# Mutating a minibinder against a Burkholderia antirestriction protein

Target, a Burkholderia antirestriction protein: MIAANSAEQRDINARLVGTAQRSRFLVDLFGTRLSIAGEARVFGCARRLSTDYTGGYWNFYRLPNGSGYLAPEVPPASGKFDVCIAANSYEGSVSADAFGIIVTSYVLNGLVFDLAQRRLDCDVLADKYHALVNYAKQHDERIEILRAID

Starting binder: SSIKEAFKSLKKLLKEAPPDESEFLKDFLEGIYEAFSDPDDSLYEEVTEEALIDYVERVLKAYRQ

The predicted pose of the binder on its target:
Amino acid sequence: MIAANSAEQRDINARLVGTAQRSRFLVDLFGTRLSIAGEARVFGCARRLSTDYTGGYWNFYRLPNGSGYLAPEVPPASGKFDVCIAANSYEGSVSADAFGIIVTSYVLNGLVFDLAQRRLDCDVLADKYHALVNYAKQHDERIEILRAID
Amino acid sequence: SSIKEAFKSLKKLLKEAPPDESEFLKDFLEGIYEAFSDPDDSLYEEVTEEALIDYVERVLKAYRQ
């Protein structure tokens, strides 16, 4: 995608994944064996973090640093997802894009811990997680995202 | 019947796949098998039968194009 306004594009690094590349994206992000588990966990996590989530289509985004995330295409009617995470006492309202980054971060980190518990190699997933968090630090909603995943 | 049909389709795809794609499909099949072979395995706890069928159908569609 080529931007018409370079000032706006310097803050937007995510690239929408085309329909034909969606399965390849999931494999690239979660690995071949865990691609189905990763995607399923994203939907499950979304349901747990926000009662505003009622399903729907998700866009997939590649990042220039080699990580990526999934995010709902359509936000709730209010325009934002209300997020509640009891474990770290987070409550906030975020865009669909930020919600997707939060959910994807939790899923990547959860898979890292689950693989480590089984004494399986988790280095690639850990790299994906850290790269996504690094992207989040530059995001317009970085304060809310970083609070949610803390 | 849906799970059995999904497995049959994936195995058939593996049999017909070019050599450079067969290893990917083998790993994919193993992941699918693991998701349903141990009901207590928390790694795959979010993977429902419906999610599995849908995912396999998407992979088969993408490969056939």
């Amino acid at each position: 995608m080529i931007a018409a306004n370079s000032a706006e594009q310097r803050d937007i690094n995510a690239r929408l994944v085309g329909t034909a590349q969606r399965s390849r994206f999931l494999v690239d992000l979660f690995g071949t064996r865990l691609s189905i588990a990763g995607e399923a966990r994203v939907f499950g996590c979304a349901r747990r973090l926000s009662t505003d989530y009622t399903g729907g289509y998700w866009n997939f985004y590649r990042l220039p640093n080699g990580s990526g995330y999934l995010a709902p295409e359509v936000p709730p009617a209010s325009g934002k997802f209300d997020v509640c995470i009891a474990a770290n006492s987070y409550e906030g309202s975020v865009s669909a894009d930020a919600f997707g980054i939060i959910v994807t971060s939790y899923v990547l980190n959860g898979l890292v811990f689950d693989l480590a518990q089984r004494r399986l190699d988790c280095d690639v997933l850990a790299d994906k997680y850290h790269a996504l968090v690094n992207y989040a630090k530059q995001h317009d909603e970085r304060i809310e995202i970083l609070r949610a995943i803390d | 019947s849906s799970i059995k049909e999904a497995f049959k389709s994936l195995k058939k795809l593996l049999k017909e796949a070019p050599p450079d794609e067969s290893e990917f499909l083998k790993d994919f099949l193993e992941g699918i098998y693991e998701a349903f072979s141990d009901p207590d395995d928390s790694l795959y706890e979010e993977v429902t039968e419906e999610a599995l069928i849908d995912y396999v159908e998407r992979v088969l569609k993408a490969y056939r194009q």

All structures and binding outcomes here were computed, and none was measured in an assay.

## Round 1: Y to F at position 55

The predicted call on F55 was reduced binding. In binder helix 3, Y55 lay against target L26, S35 and I36 and hydrogen-bonded to S35. Phenylalanine kept the two hydrophobic contacts but lost S35, suggesting that the hydroxyl mattered.

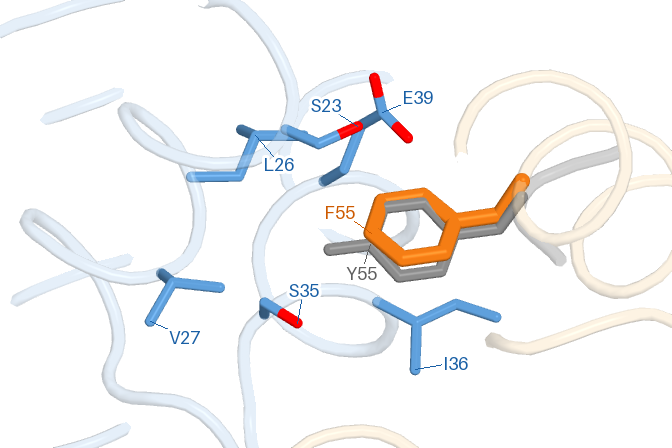
Y to F at position 55 near target L26, S35 and I36, with the old side chain gray, the new one orange and target residues blue. In every panel, a dashed line is a polar contact in that particular model; the description keeps to bonds found in a majority of the models.

## Round 2: E to K at position 30, Y to F at position 44

With K30 and F44 installed, predicted binding was about the same, and the working design stayed unchanged. Position 30, in helix 2, gave up its salt bridge to target R33, while loop residue 44 still touched target L34 and A37. Neither that bridge nor this hydroxyl seemed essential.

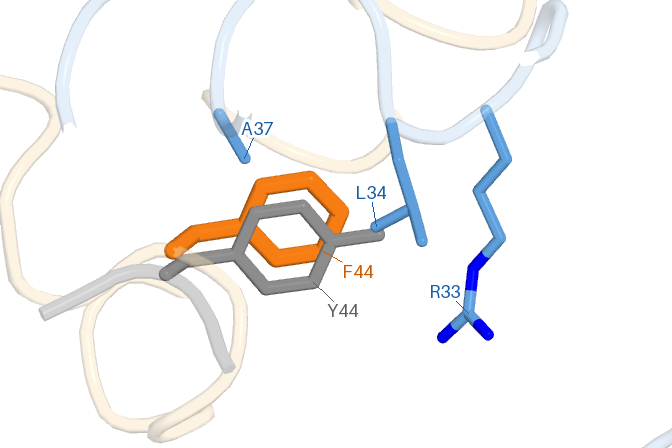
Y to F at position 44, with target R33, L34 and A37.

## Round 3: F to M at position 24, E to D at position 30, L to F at position 43

M24, D30 and F43 together seemed to hurt modelled binding badly. The original residues had touched target V27, R33, and L34 plus R118, respectively. The variant could not be placed reliably, so its contacts offered no explanation.

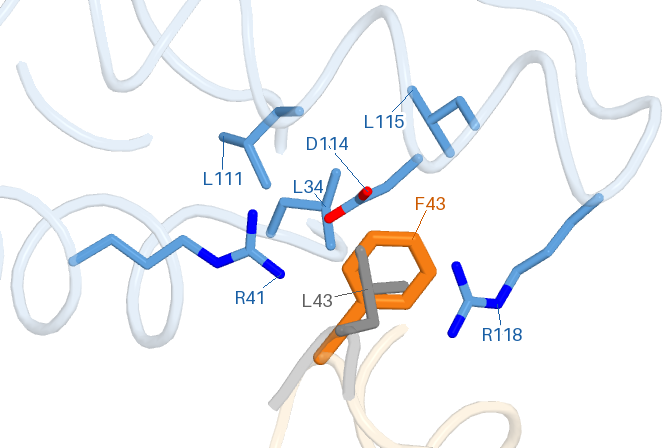
L to F at position 43, with target L34, R41 and R118.

## Round 4: G to D at position 31, V to R at position 47

The D31/R47 variant was expected to bind far more weakly than the working design. G31 had grazed target R33, and loop residue V47 had rested on target I36 and A37. No dependable complex emerged, though larger, charged side chains plausibly fitted poorly around this hydrophobic patch.

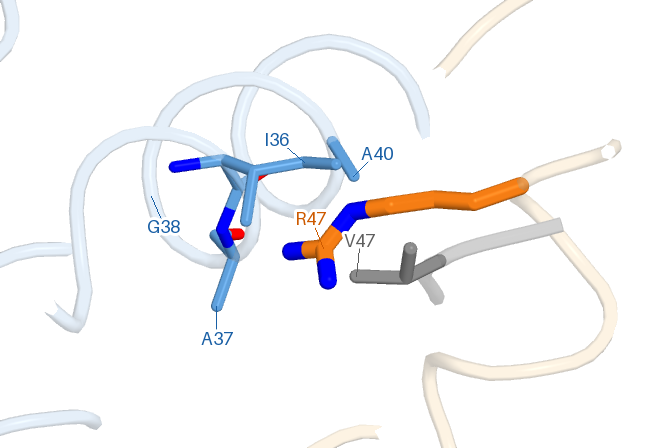
V to R at position 47, overlaid on the earlier design's pose, with target I36 and A37.

## Round 5: D to N at position 27, E to D at position 30, Y to F at position 55

Predicted affinity decreased with N27, D30 and F55. These positions lost target T32, R33 and S35, respectively, and binder E34 also lost its bridge to R33. The result echoed round 1, although the blame could not be divided.

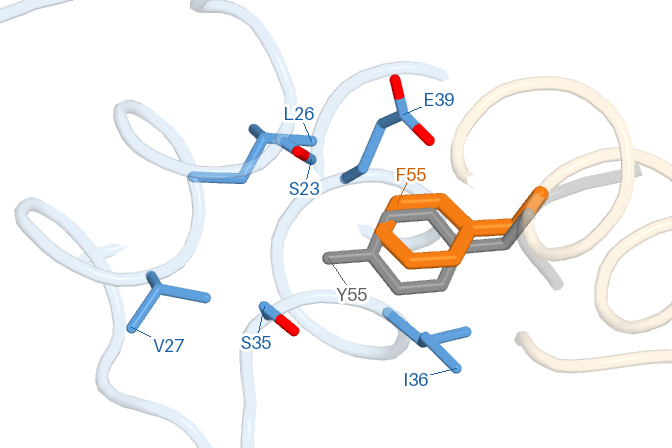
Y to F at position 55, with target L26, S35, I36 and E39.

## Round 6: F to H at position 24, E to D at position 30, S to P at position 42

For H24, D30 and P42, the prediction was reduced binding. Histidine kept contact with target V27, but D30 let go of target R33. Proline preserved the loop's backbone hydrogen bond to target R41 while losing serine's bond to R118. A new bridge from binder E46 to target R47 apparently did not compensate.

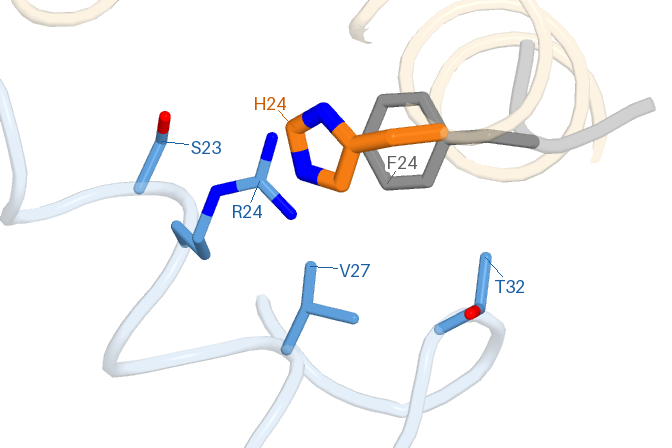
F to H at position 24, with target S23, R24 and V27.

## Round 7: E to D at position 21, A to E at position 62

With D21 and E62 installed, the binder was predicted to be superior and became the working design. Neither position had held a steady contact before. D21 only brushed target R24, but E62 reached from helix 3 to target A20 and S23, hydrogen-bonding to the serine's side chain and backbone. That anchor was the likelier contributor, though it was not tested alone.

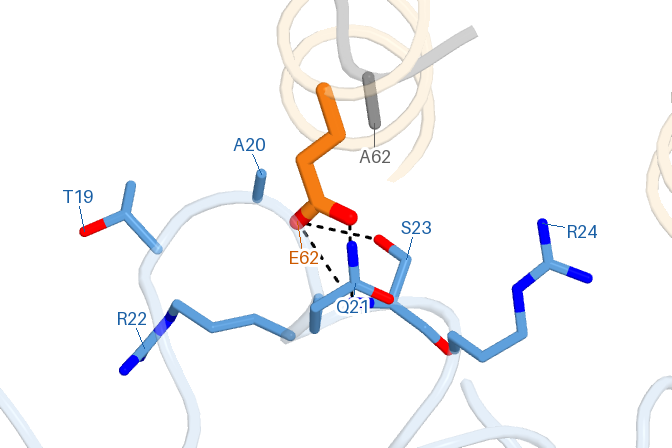
A to E at position 62, with target A20 and S23.

## Round 8: G to V at position 31, V to A at position 56

V31 and A56 appeared to hurt computed binding. Valine pressed against target R33, which glycine had only skimmed, and binder R58 ended up near the like-charged target R22. Position 56 had no lasting target contact either way, so any effect there was probably on the binder's own packing.

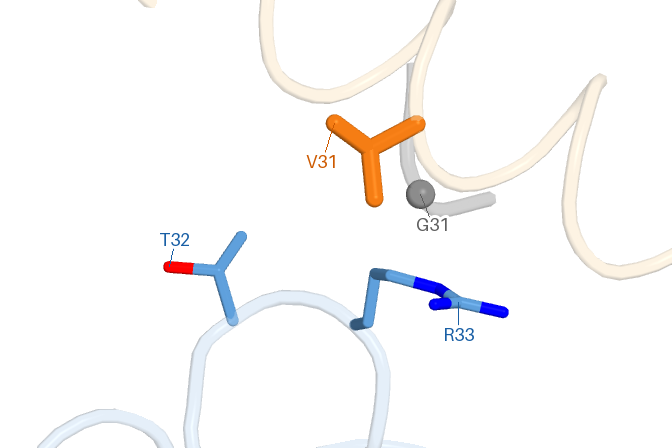
G to V at position 31, with target T32 and R33.

## Round 9: F to I at position 28

The I28 variant was expected to bind more tightly and was carried forward. This helix 2 position traded a glancing contact with target T32 for equally light ones with V27 and S35. A smaller hydrophobic side chain may have seated the helix better, but the contacts did not clearly explain the gain.

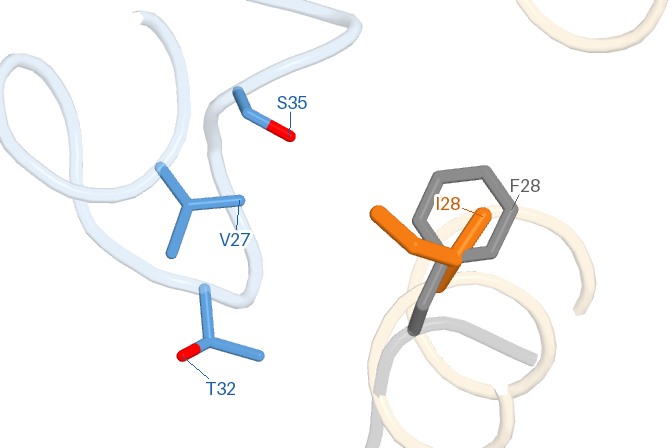
F to I at position 28, with target V27, T32 and S35.

## Round 10: A to K at position 51, Y to F at position 55

Modelled affinity fell sharply with K51 and F55. Unlike alanine, K51 touched target A40, and it brought positive charge near target R47. F55 again lacked the hydrogen bond to target S35, a loss that repulsion may have compounded.

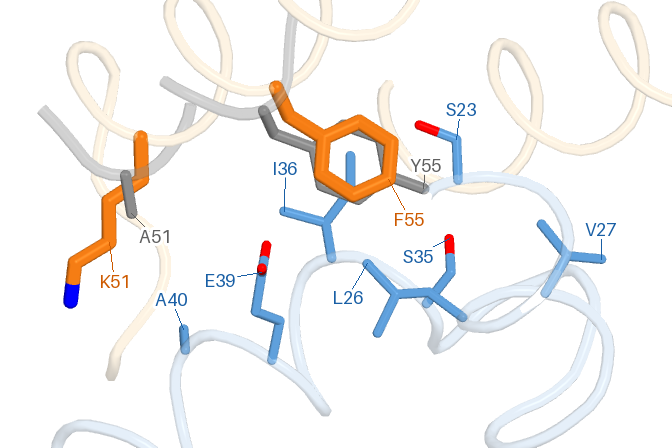
A to K at position 51 and Y to F at position 55, with target S35, I36 and A40.

## Round 11: E to K at position 30, E to R at position 34

The computed verdict on K30 and R34 was reduced binding. Position 30 had no stable contact before or after. Position 34 exchanged a salt bridge to target R33 for a positive charge beside it, the more probable cause.

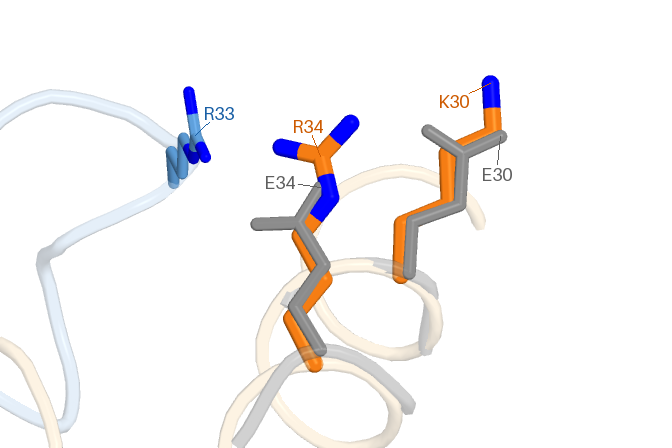
E to K at position 30 and E to R at position 34, with target R33.

## Round 12: I to T at position 28, G to Y at position 31

With T28 and Y31 in place, the binder was predicted to be far inferior. Threonine lost isoleucine's light contacts. Y31 gained hydrogen bonds to the backbone of target I36 and A37, but binder I32 came off I36 and binder Y44 came off target L34. The large ring probably disrupted the existing fit.

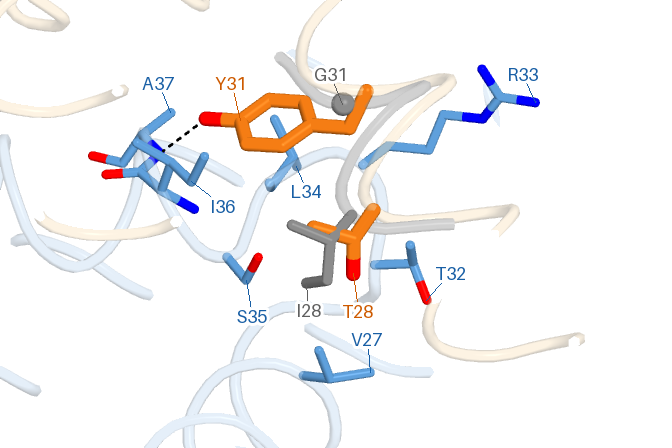
I to T at position 28 and G to Y at position 31, with target V27, R33, I36 and A37.

## Round 13: V to Y at position 47, R to K at position 58

Y47 and K58 looked very damaging to predicted binding. Tyrosine added several hydrogen bonds to the target backbone, yet binder I32, Y44 and E46 lost interactions with target I36, A37 and R48, respectively. K58 also dropped arginine's bridge to target E39. Either mutation could have been responsible.

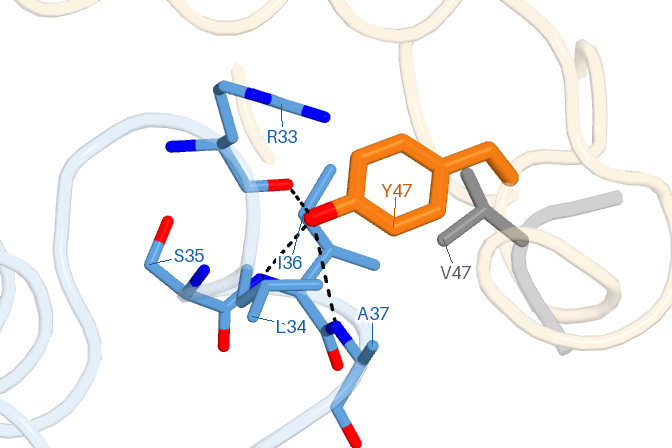
V to Y at position 47, with the old binder overlaid on the new pose, near target R33, S35, I36 and A37.

## Round 14: E to F at position 34, D to F at position 41

The F34/F41 variant was expected to bind much more weakly. The two acids had formed salt bridges with target R33 and R118. F34 still leaned on R33 and F41 grazed R118, but nonpolar contact seemed a poor substitute for charge pairing.

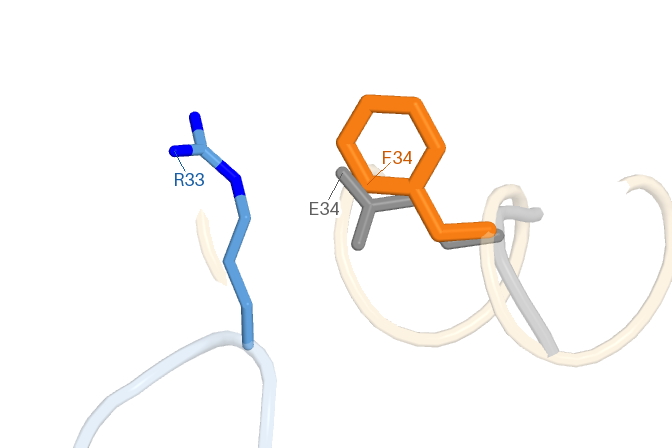
E to F at position 34, with target R33.

## Round 15: D to S at position 27, E to Y at position 46

Computed affinity dropped steeply with S27 and Y46. Serine retained the contact with target T32. In the loop, Y46 kept target A40 and R41 and added G44, but the salt bridge to target R48 became a hydrogen bond. Removing two acids probably suited this arginine-rich surface badly.

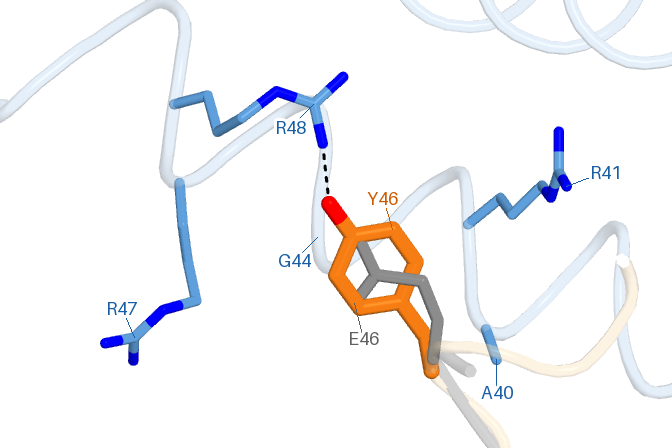
E to Y at position 46, with target A40, R41, G44 and R48.

## Round 16: F to H at position 24, E to D at position 34, A to K at position 51

The predicted call on H24, D34 and K51 was enhanced binding, and all three entered the working design. Histidine kept phenylalanine's contacts with target S23, R24 and V27 and added a hydrogen bond to S23, which it had not made in round 6. D34 preserved the bridge to target R33. K51 again sat near target R47, so it may merely have been tolerated.

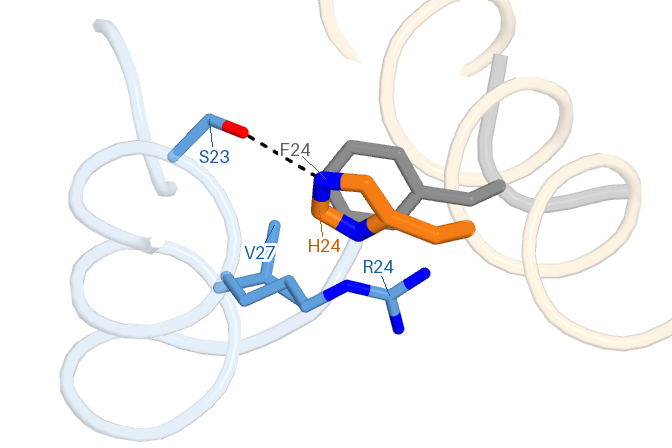
F to H at position 24, with target S23, R24 and V27.

## Round 17: D to N at position 27, E to D at position 46

With N27 and D46 installed, modelled binding improved, and both were kept. N27 still rested on target T32. The shorter D46 held target A40 and the R48 bridge while releasing R41, and binder E30 regained packing against target R33. These small shifts left the cause unclear.

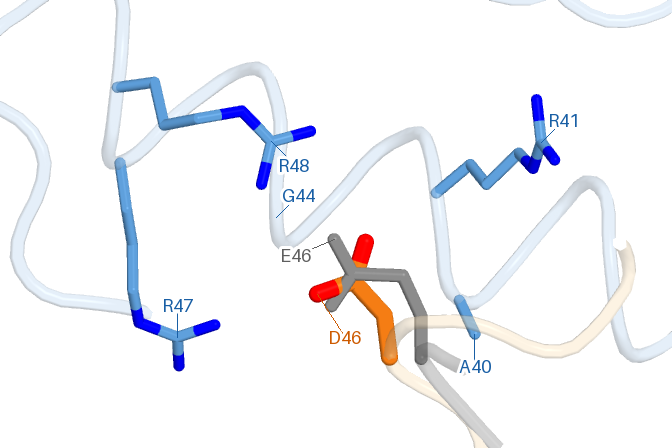
E to D at position 46, with target A40, R41 and R48.

## Round 18: Y to F at position 44, D to E at position 46, Y to F at position 55

F44, E46 and F55 seemed to hurt predicted binding. F44 added contact with target L34 and E46 with target R41, but F55 lost the hydrogen bond to target S35. Both that loss and the reversal at position 46 were plausible causes.

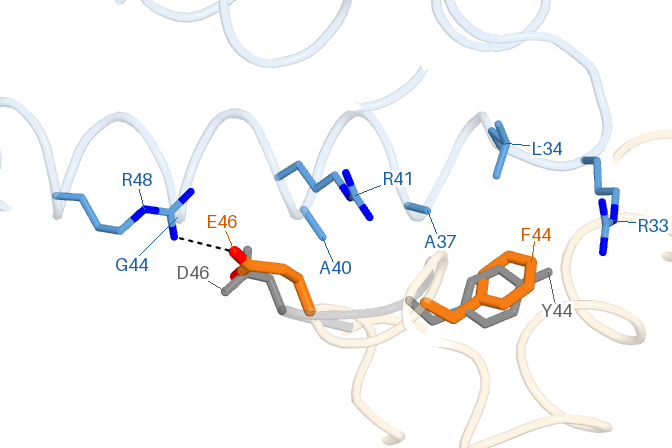
Y to F at position 44 and D to E at position 46, with target L34, A37, R41 and R48.

## Round 19: D to L at position 41, R to W at position 58

The L41/W58 variant was expected to bind far more weakly than the working design. It had no trustworthy pose, but neither new side chain could have maintained the former salt bridges to target R118 and E39.

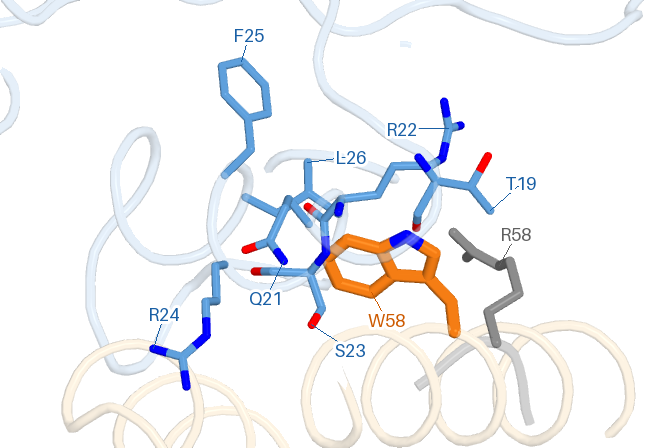
R to W at position 58, overlaid on the earlier design's pose, with target R22, S23 and L26.

## What the predictions favored

The best design came from round 17, carried the mutations of rounds 7, 9, 16 and 17, and was predicted to bind far better than the start.

Final binder: SSIKEAFKSLKKLLKEAPPDDSEHLKNILEGIYDAFSDPDDSLYEDVTEEKLIDYVERVLKEYRQ

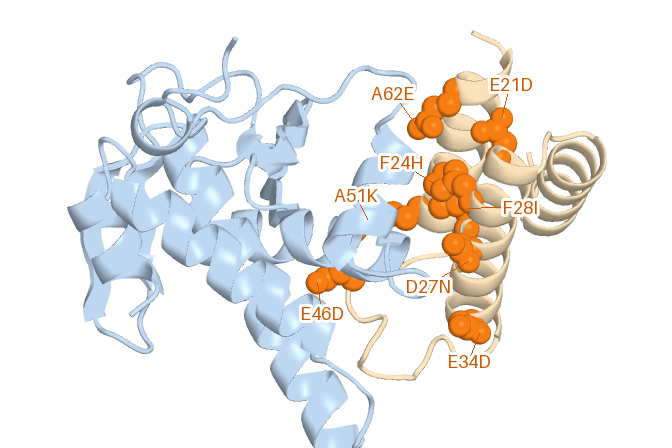
The final complex, with the target pale blue, the binder pale orange and side chains that differ from the start as orange spheres.

The predictions favored acids facing the target's arginines: binder D21 with R24, D34 with R33, D41 with R118 and D46 with R48. Binder E30 also paired with R33 but seemed more dispensable. Binder R58 supplied the opposite charge for target E39.

Hydrophobic binder residues covered the nonpolar patch, with I28 on target V27, Y44 on A37, and V47 and L52 on I36. Position 55 favored tyrosine, whose ring met target L26 and I36 while its hydroxyl bonded to S35. Binder H24 and E62 both hydrogen-bonded to target S23, and the loop at S42 and L43 held target R41 and R118.

The predictions argued against phenylalanine at 55, replacing G31, bulky residues at 47, and removing the acids at 34, 41 or 46, although most of that evidence came from combined mutations. New hydrogen bonds did not rescue variants that gave up established packing or salt bridges.